# Designing a minibinder for a CheW-like domain-containing protein

Target sequence: MGHAARRGRVPGEALHGRSAPGDRPAVPPVTTSLLDSSAAVRACVFALAGQPFAIDVTQVREVAIFEEWTTVPLAPPHLVGVANLRGDVVPIADARAVLGLPARGGARKVPTLIVEAEGFEVALVIDGDVSLEAFGGIVTLDASSPQPHARWALGFLPDGERLVPLLDPGRLLRALKEAQREEE

Starting binder sequence: DALEAILELVLPKLMAPLPGFPPPPFDLDDPPLHERILADLSPEERRVYRRLRRQLKRIFNVFFDRP

Predicted complex (target, then binder):
């Protein structure tokens, strides 16, 4: 039921504003949701392994490029190292493995997005470019339609026919902490 | 820079096995271990380490397995 069904502008159905009871036509699970225009958001949009992601601008401190860092012995693979950011120590974290993405090759320069969650700052490794964009609303998807990265996202930002995951830095930090436990 | 030099000096000590201490990463709130680390630092290095200890502790809590 491809793209036409996702436009969802049928007369009577559009008036409900929610999923109809009696649910599932036969097709594979597809998450449906209402666009919540009251959830307008400005977000930093970036790429990881060529895939787009976003973080609410209010949780982003800055963009920083590190050319030097101190490795931490016995660190898990997602901790690249620690670095000096204006007199403070910040961890450089690569969330690709947690997000199920291919590993990053070694590079001389590490572009990062400095994000803050729950009073903790982390330099999240990114592919490079960051853009600040405004979105009219957040699409929320239920668990019956598996979308990549939904478990770490507050929702999704419409980009034409595609949805960009709006990552929750708090959930991402928790996932980084839990990833070290898989060796136990 | 003094911060980077202290990190490179201190982090291997915090992460290496020490006789008589639990395996790394160490609890930076353990007074005997904290004092042991300070003993190996110059006065300037001690001032920097004390300032950053809270930050290092939070990083260890996120990235290493702690109870």
């Amino acid at each position: 039921m491809g793209h036409a069904a996702r436009r969802g502008r049928v007369p009577g159905e559009a008036l409900h504003g929610r999923s109809a009871p009696g649910d599932r036509p036969a097709v594979p699970p597809v998450t449906t949701s209402l666009l919540d225009s009251s959830a307008a958001v400005r977000a930093c949009v970036f790429a990881l392994a060529g895939q787009p992601f976003a973080i609410d601008v209010t949780q982003v401190r800055e963009v920083a490029i590190f050319e030097e860092w101190t490795t931490v012995p016995l660190a898990p693979p997602h901790l690249v190292g620690v670095a000096n950011l204006r007199g403070d120590v910040v961890p450089i974290a690569d969330a690709r493995a947690v997000l199920g993405l291919p590993a990053r090759g070694g590079a001389r320069k590490v572009p990062t997005l400095i994000v803050e969650a729950e009073g903790f700052e982390v330099a999240l490794v990114i592919d490079g470019d960051v853009s600040l964009e405004a979105f009219g609303g957040i699409v929320t998807l239920d668990a019956s339609s598996p979308q990549p990265h939904a478990r770490w996202a507050l929702g999704f930002l419409p980009d034409g026919e595609r949805l960009v995951p709006l990552l929750d830095p708090g959930r991402l930090l928790r996932a980084l902490k839990e990833a070290q436990r898989e060796e136990e | 820079d003094a911060l980077e030099a202290i990190l490179e000096l201190v982090l291997p000590k915090l992460m290496a096995p020490l006789p008589g201490f639990p395996p790394p990463p160490f609890d930076l709130d353990d007074p005997p271990l904290h004092e042991r680390i300070l003993a190996d630092l110059s006065p300037e290095e001690r001032r920097v380490y004390r300032r950053l200890r809270r930050q290092l502790k939070r990083i260890f809590n996120v990235f290493f397995d702690r109870p």

All structures here are computer models of the binder with its target, and all outcomes are predictions, not measurements.

## Trial 1

What happens when the starting binder, the first template, receives M15F+F63D?

Result: Predicted affinity falls sharply, and the model cannot place the variant reliably. In the template, M15 on helix 1 rests against target P73, while F63 on helix 3 sits among target H78, L79, P91, A93 and F120. Putting a charged aspartate in that largely nonpolar site is probably costly, although the paired replacements cannot be judged separately. The template is unchanged.

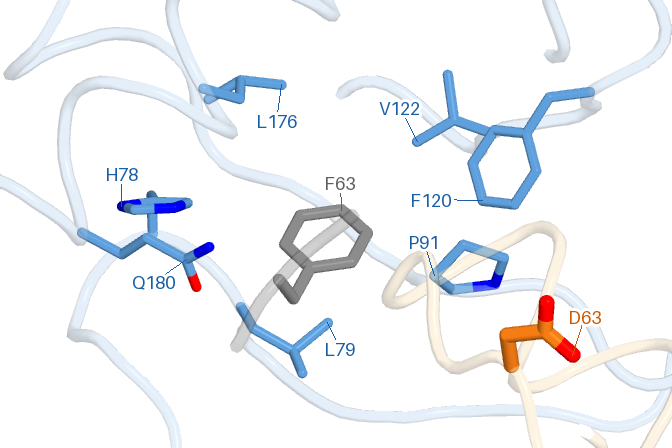
F63D overlaid on the earlier design's pose near target H78, L79, P91 and F120, with the old side chain gray, the new one orange and target residues blue. Only one of the repeated predictions is pictured each time, with dashes for its possible hydrogen bonds; only those that persist from model to model count as bonds in the text.

## Trial 2

How does the binder respond to L11A+L52E?

Result: There is a large fall in predicted affinity, again with no dependable pose. In the template, L11 on helix 1 lies against target T70, and L52 on helix 3 against target V89. Alanine shortens one nonpolar side chain, and glutamate puts a charge in place of the other. Either or both could be responsible, and neither is kept.

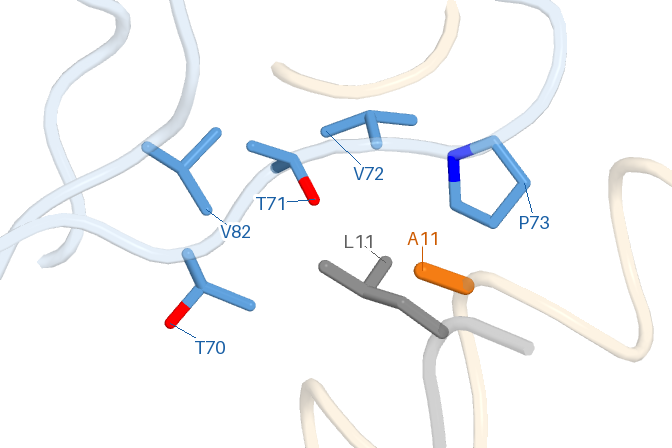
L11A overlaid on the earlier design's pose, near target T70, V72, P73 and V82.

## Trial 3

What does D1Q do at the binder's N-terminus?

Result: Predicted affinity stays about the same. D1 hydrogen-bonds to target N84, whereas Q1 makes no lasting contact; elsewhere, binder Q55 gains packing against target V89. The terminal hydrogen bond seems dispensable in this design. The template retains D1.

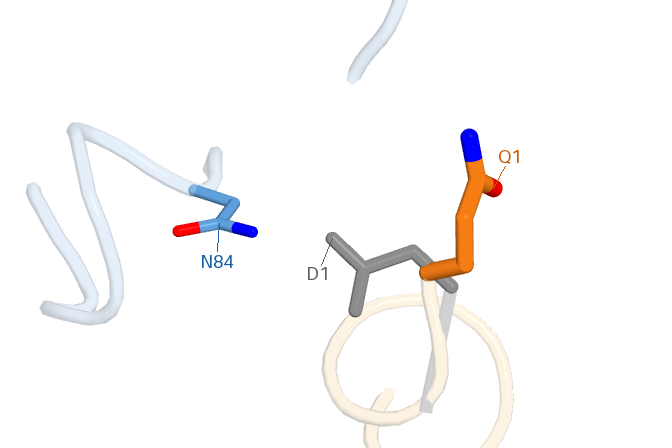
D1Q beside target N84.

## Trial 4

What is the effect of L52F on helix 3?

Result: Predicted affinity rises. Leucine reaches only target V89, but phenylalanine spreads across G87, D88 and V89. Binder P12 also gains contact with target P73, while binder Q55 stops packing against target D88. The broad ring probably covers this stretch better, helped by the absence of a side chain on G87. L52F enters the template.

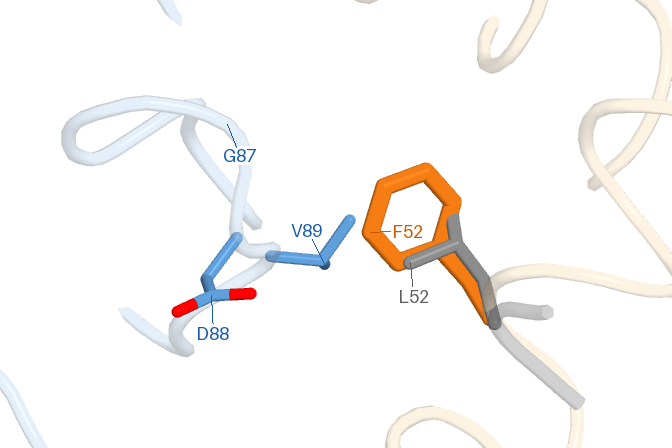
L52F beside target G87, D88 and V89.

## Trial 5

How does R51K, one position earlier on helix 3, fare?

Result: The replacement raises predicted affinity. R51 donates a hydrogen bond to the backbone of target G87, which K51 only grazes, and binder Q55 gains packing against target V89. Both side chains are positively charged, and the contacts do not clearly explain the gain. R51K is carried forward.

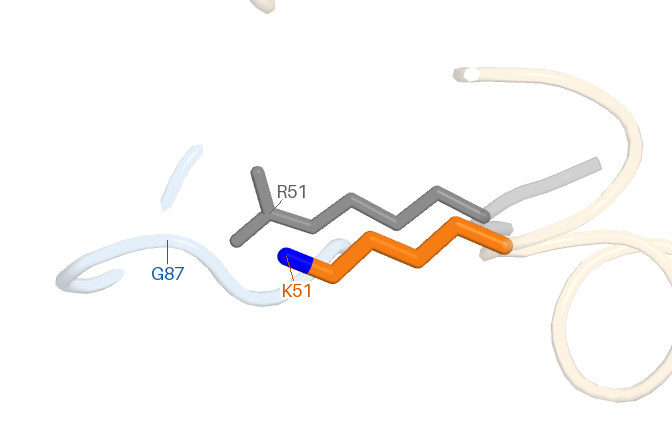
R51K beside target G87.

## Trial 6

What follows from L14V on helix 1?

Result: Predicted affinity falls. Neither residue holds a contact with the target. Elsewhere, binder P24 gains target L74 and binder F52 gains target G87, while binder Q55 loses its packing on target V89. Valine is smaller and less suited to helices than leucine, so it may disturb the binder's own structure. L14 stays.

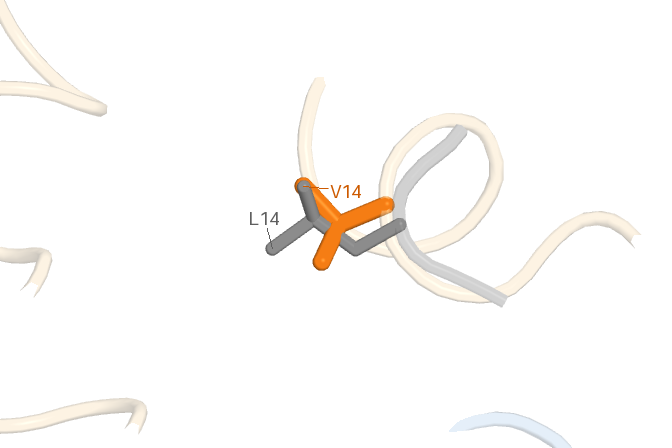
L14V, with no target residue close enough to draw.

## Trial 7

What does the charge reversal E35R on helix 2 do?

Result: It makes no appreciable difference to predicted affinity. Neither glutamate nor arginine engages the target from this position, which probably explains why either charge is tolerated. The template keeps E35.

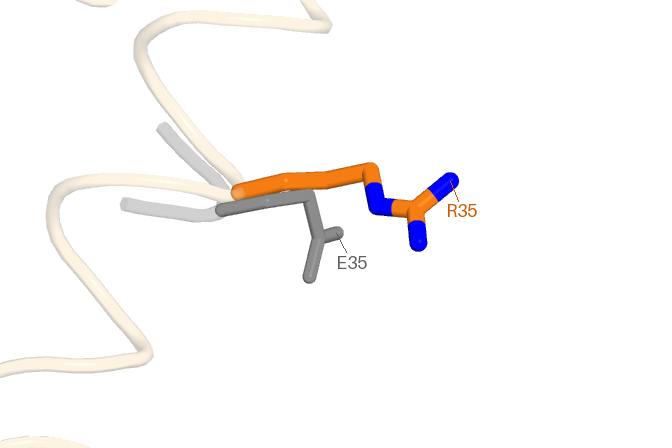
E35R, with no target residue near enough to show.

## Trial 8

What about E44R on helix 3?

Result: Predicted affinity is essentially unchanged. This residue lies early in the helix, ahead of the section facing the target, and makes no consistent contact with either charge. E44 remains.

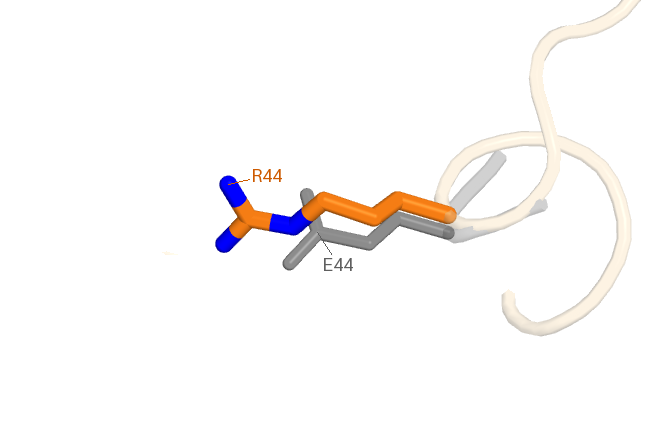
E44R, with no target residue within drawing range.

## Trial 9

How does the pair E4N+M15F on helix 1 perform?

Result: Predicted affinity rises. E4 packs against target N84 but lies close to the likewise negative target E68. Neutral N4 removes that pairing, and its backbone hydrogen-bonds to target T70. At position 15, methionine touches only target P73, whereas phenylalanine covers V72, P73 and L74. Binder I59 also gains packing against target V82.

Reduced repulsion and wider nonpolar contact are both plausible causes, and both replacements join the template. Since M15F is tolerated here, F63D becomes the likelier cause of the loss in trial 1.

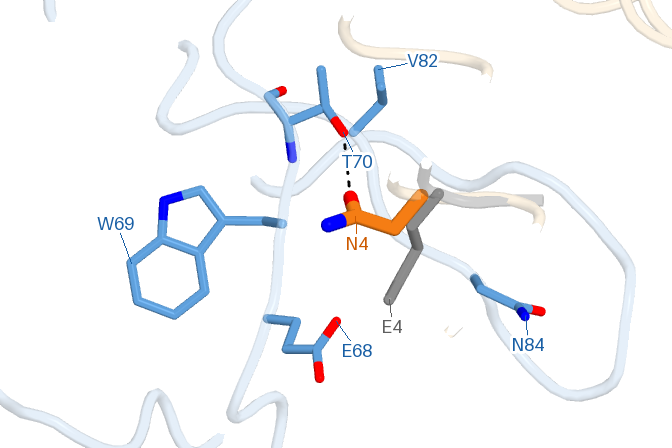
E4N near target E68, W69, T70, V82 and N84.

## Trial 10

What happens with F64N, in the loop after helix 3?

Result: Predicted affinity falls steeply. F64 nestles against target V72, L74, A75 and P76. N64 gives up this packing and instead hydrogen-bonds to the backbone of target P73, while its own backbone bonds to target Q180. Among other shifts, binder F63 gains target L176 and binder Q55 loses packing on target V89. The new polar contacts apparently cannot compensate for uncovering a hydrophobic patch. F64 is retained.

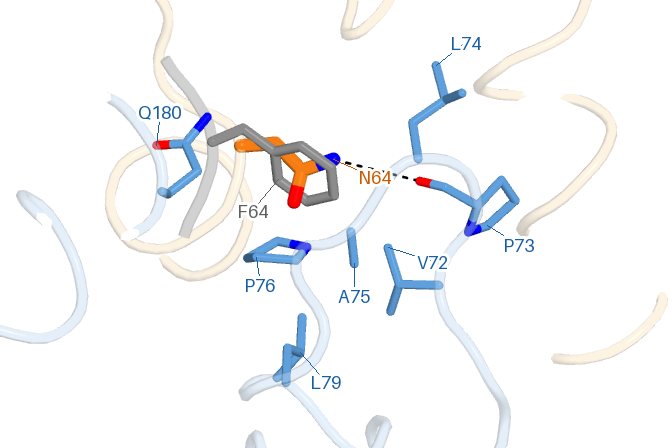
F64N near target V72, P73, L74, A75, P76 and Q180.

## Trial 11

How does K13R on helix 1 compare with the template?

Result: Predicted affinity holds about level. The positive charge is preserved, and neither side chain settles against the target, so the interface has little reason to change. K13 stays.

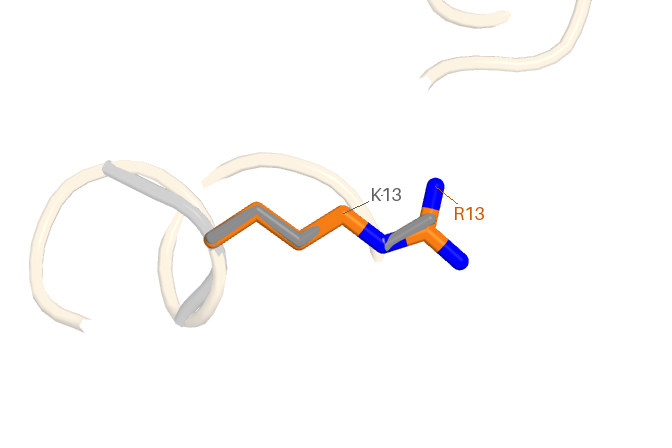
K13R, with no target residue close enough to appear.

## Trial 12

What is the effect of D1F at the N-terminus?

Result: Predicted affinity falls. In the current template, D1 packs against and hydrogen-bonds to target N84. Its backbone also bonds to target E68, despite their like charges. F1 relieves that charge pairing but loses the bonds and merely brushes N84. Glutamine lost the N84 bond without penalty in an earlier template, so the problem may be a bulky nonpolar ring at a polar edge. D1 is kept.

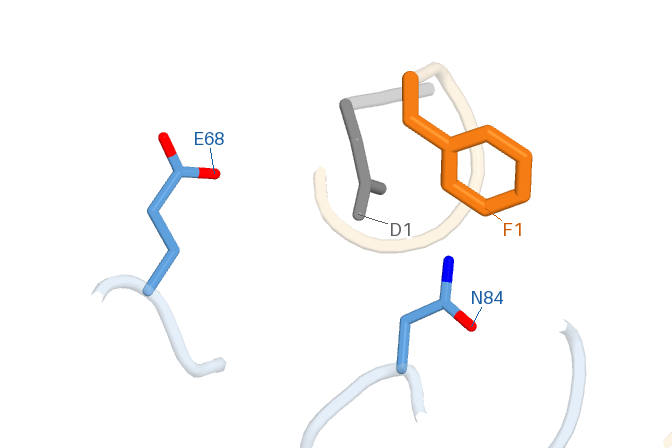
D1F beside target E68 and N84.

## Trial 13

What does N4G+N61S, spanning helices 1 and 3, produce?

Result: Predicted affinity hardly moves. G4 preserves the hydrogen bond to target T70, and S61 preserves the one to target K177; binder L11 also gains contact with target V72. Both bonds use the binder's backbone, which plausibly explains why these side chains can change. The template keeps both asparagines.

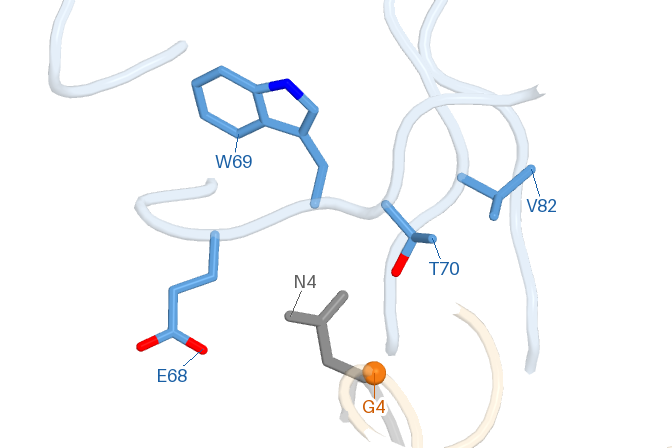
N4G near target E68, W69, T70 and V82.

## Trial 14

What happens when K51R restores the original residue on helix 3?

Result: Predicted affinity is about the same. Arginine recovers the hydrogen bond to the backbone of target G87, which lysine scarcely reaches, yet brings no evident benefit. Taken with trial 5, this suggests that the bond is unnecessary and that lysine's advantage is modest or depends on the surrounding sequence. K51 stays.

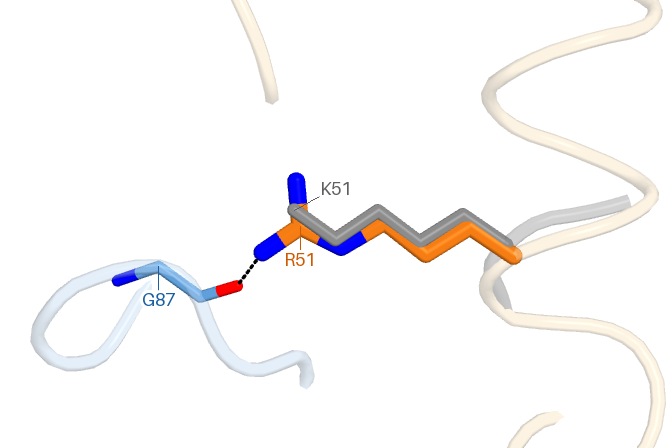
K51R beside target G87.

## Trial 15

How does L11F+P12V on helix 1 fare?

Result: The pair lowers predicted affinity. L11 contacts target T70, while F11 extends to V72, P73 and V82 as well. P12 lightly touches target P73, but V12 has no persistent contact. Other contacts form, including a hydrogen bond from binder R58 to the backbone of target E118, while binder N61 loses its bond to target K177.

The larger ring may shift the binder, or removing proline may reshape the helix; this trial cannot distinguish them. Wider contact does not guarantee a better prediction, and neither replacement is adopted.

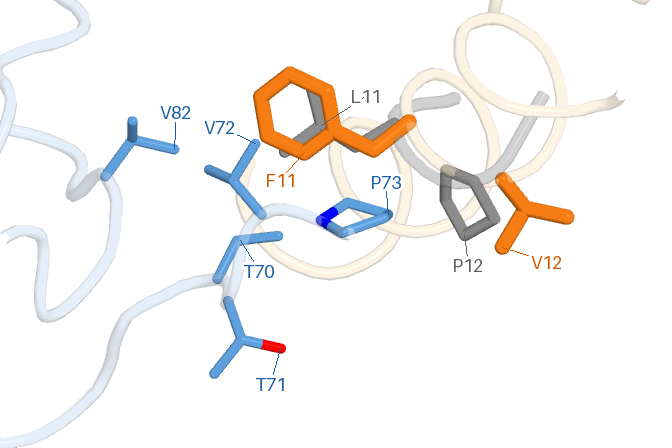
L11F+P12V near target T70, V72, P73 and V82.

## Trial 16

What does F64L do in the C-terminal loop?

Result: Predicted affinity shows little change. Of the target residues F64 covers, L64 keeps V72 and A75 but loses L74 and P76, and its backbone bonds to target Q180. Helix 1 gains packing against target V72, G87 and V89 while losing some contacts with T70 and N84. Asparagine also makes the Q180 bond yet fares far worse, so nonpolar character seems to matter more here than an aromatic ring. The template keeps F64.

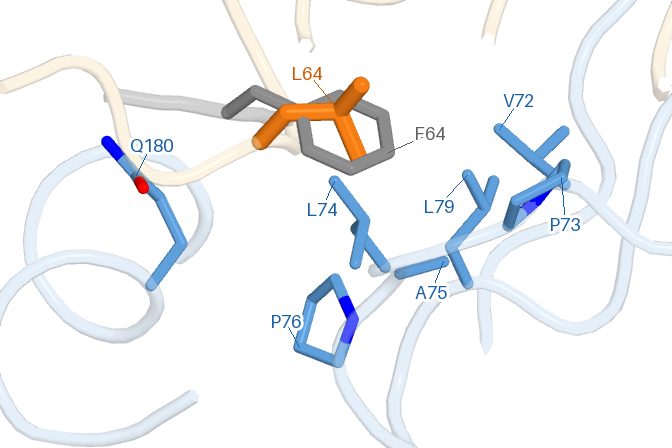
F64L near target V72, L74, A75, P76 and Q180.

## The best design

The best design carries E4N+M15F+R51K+L52F. Its predicted affinity is far above that of the starting binder, and its interface is modelled with confidence.

Final sequence: DALNAILELVLPKLFAPLPGFPPPPFDLDDPPLHERILADLSPEERRVYRKFRRQLKRIFNVFFDRP

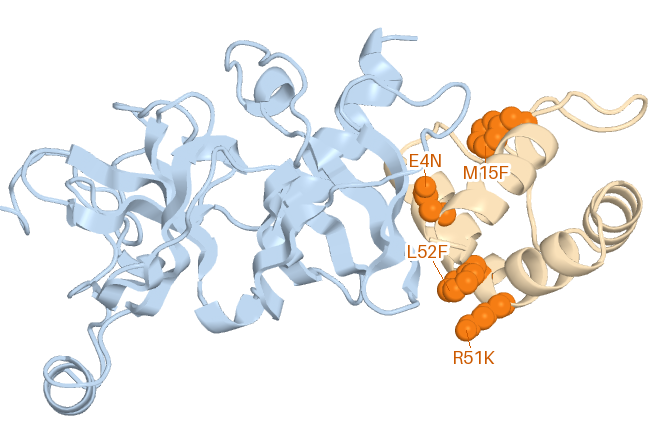
The whole final complex, with the target pale blue, the binder pale orange and side chains that differ from the start as orange spheres.

## What this target wants from a binder

The predictions favor nonpolar coverage of the target loop from V72 to P76. Binder position 64 needs a sizeable hydrophobic side chain, with phenylalanine or leucine both serving. Phenylalanine also fits position 15, although its gain comes paired with E4N. Nearby, binder L7, E8 and L11 rest against target T70.

On helix 3, the models favor phenylalanine at 52, over target D88 and V89, and retain F63 in the site formed by target H78, L79, P91, A93 and F120. Binder I59 and V62 add hydrophobic packing around target F120, while binder Q55 and R58 hydrogen-bond to the backbone of target V89 and G119. These last four positions are not varied, so their importance is inferred from contacts alone.

At the edges, the predictions are consistent with a polar residue at binder position 1, an uncharged one at 4 near target E68, and lysine or arginine at 51. Positions 13, 35 and 44 tolerate the replacements tried. The predictions argue against asparagine at 64, phenylalanine at 1 and valine at 14. Less certainly, because they come only in pairs, they also disfavor acidic residues at 52 and 63, alanine at 11, and L11F+P12V.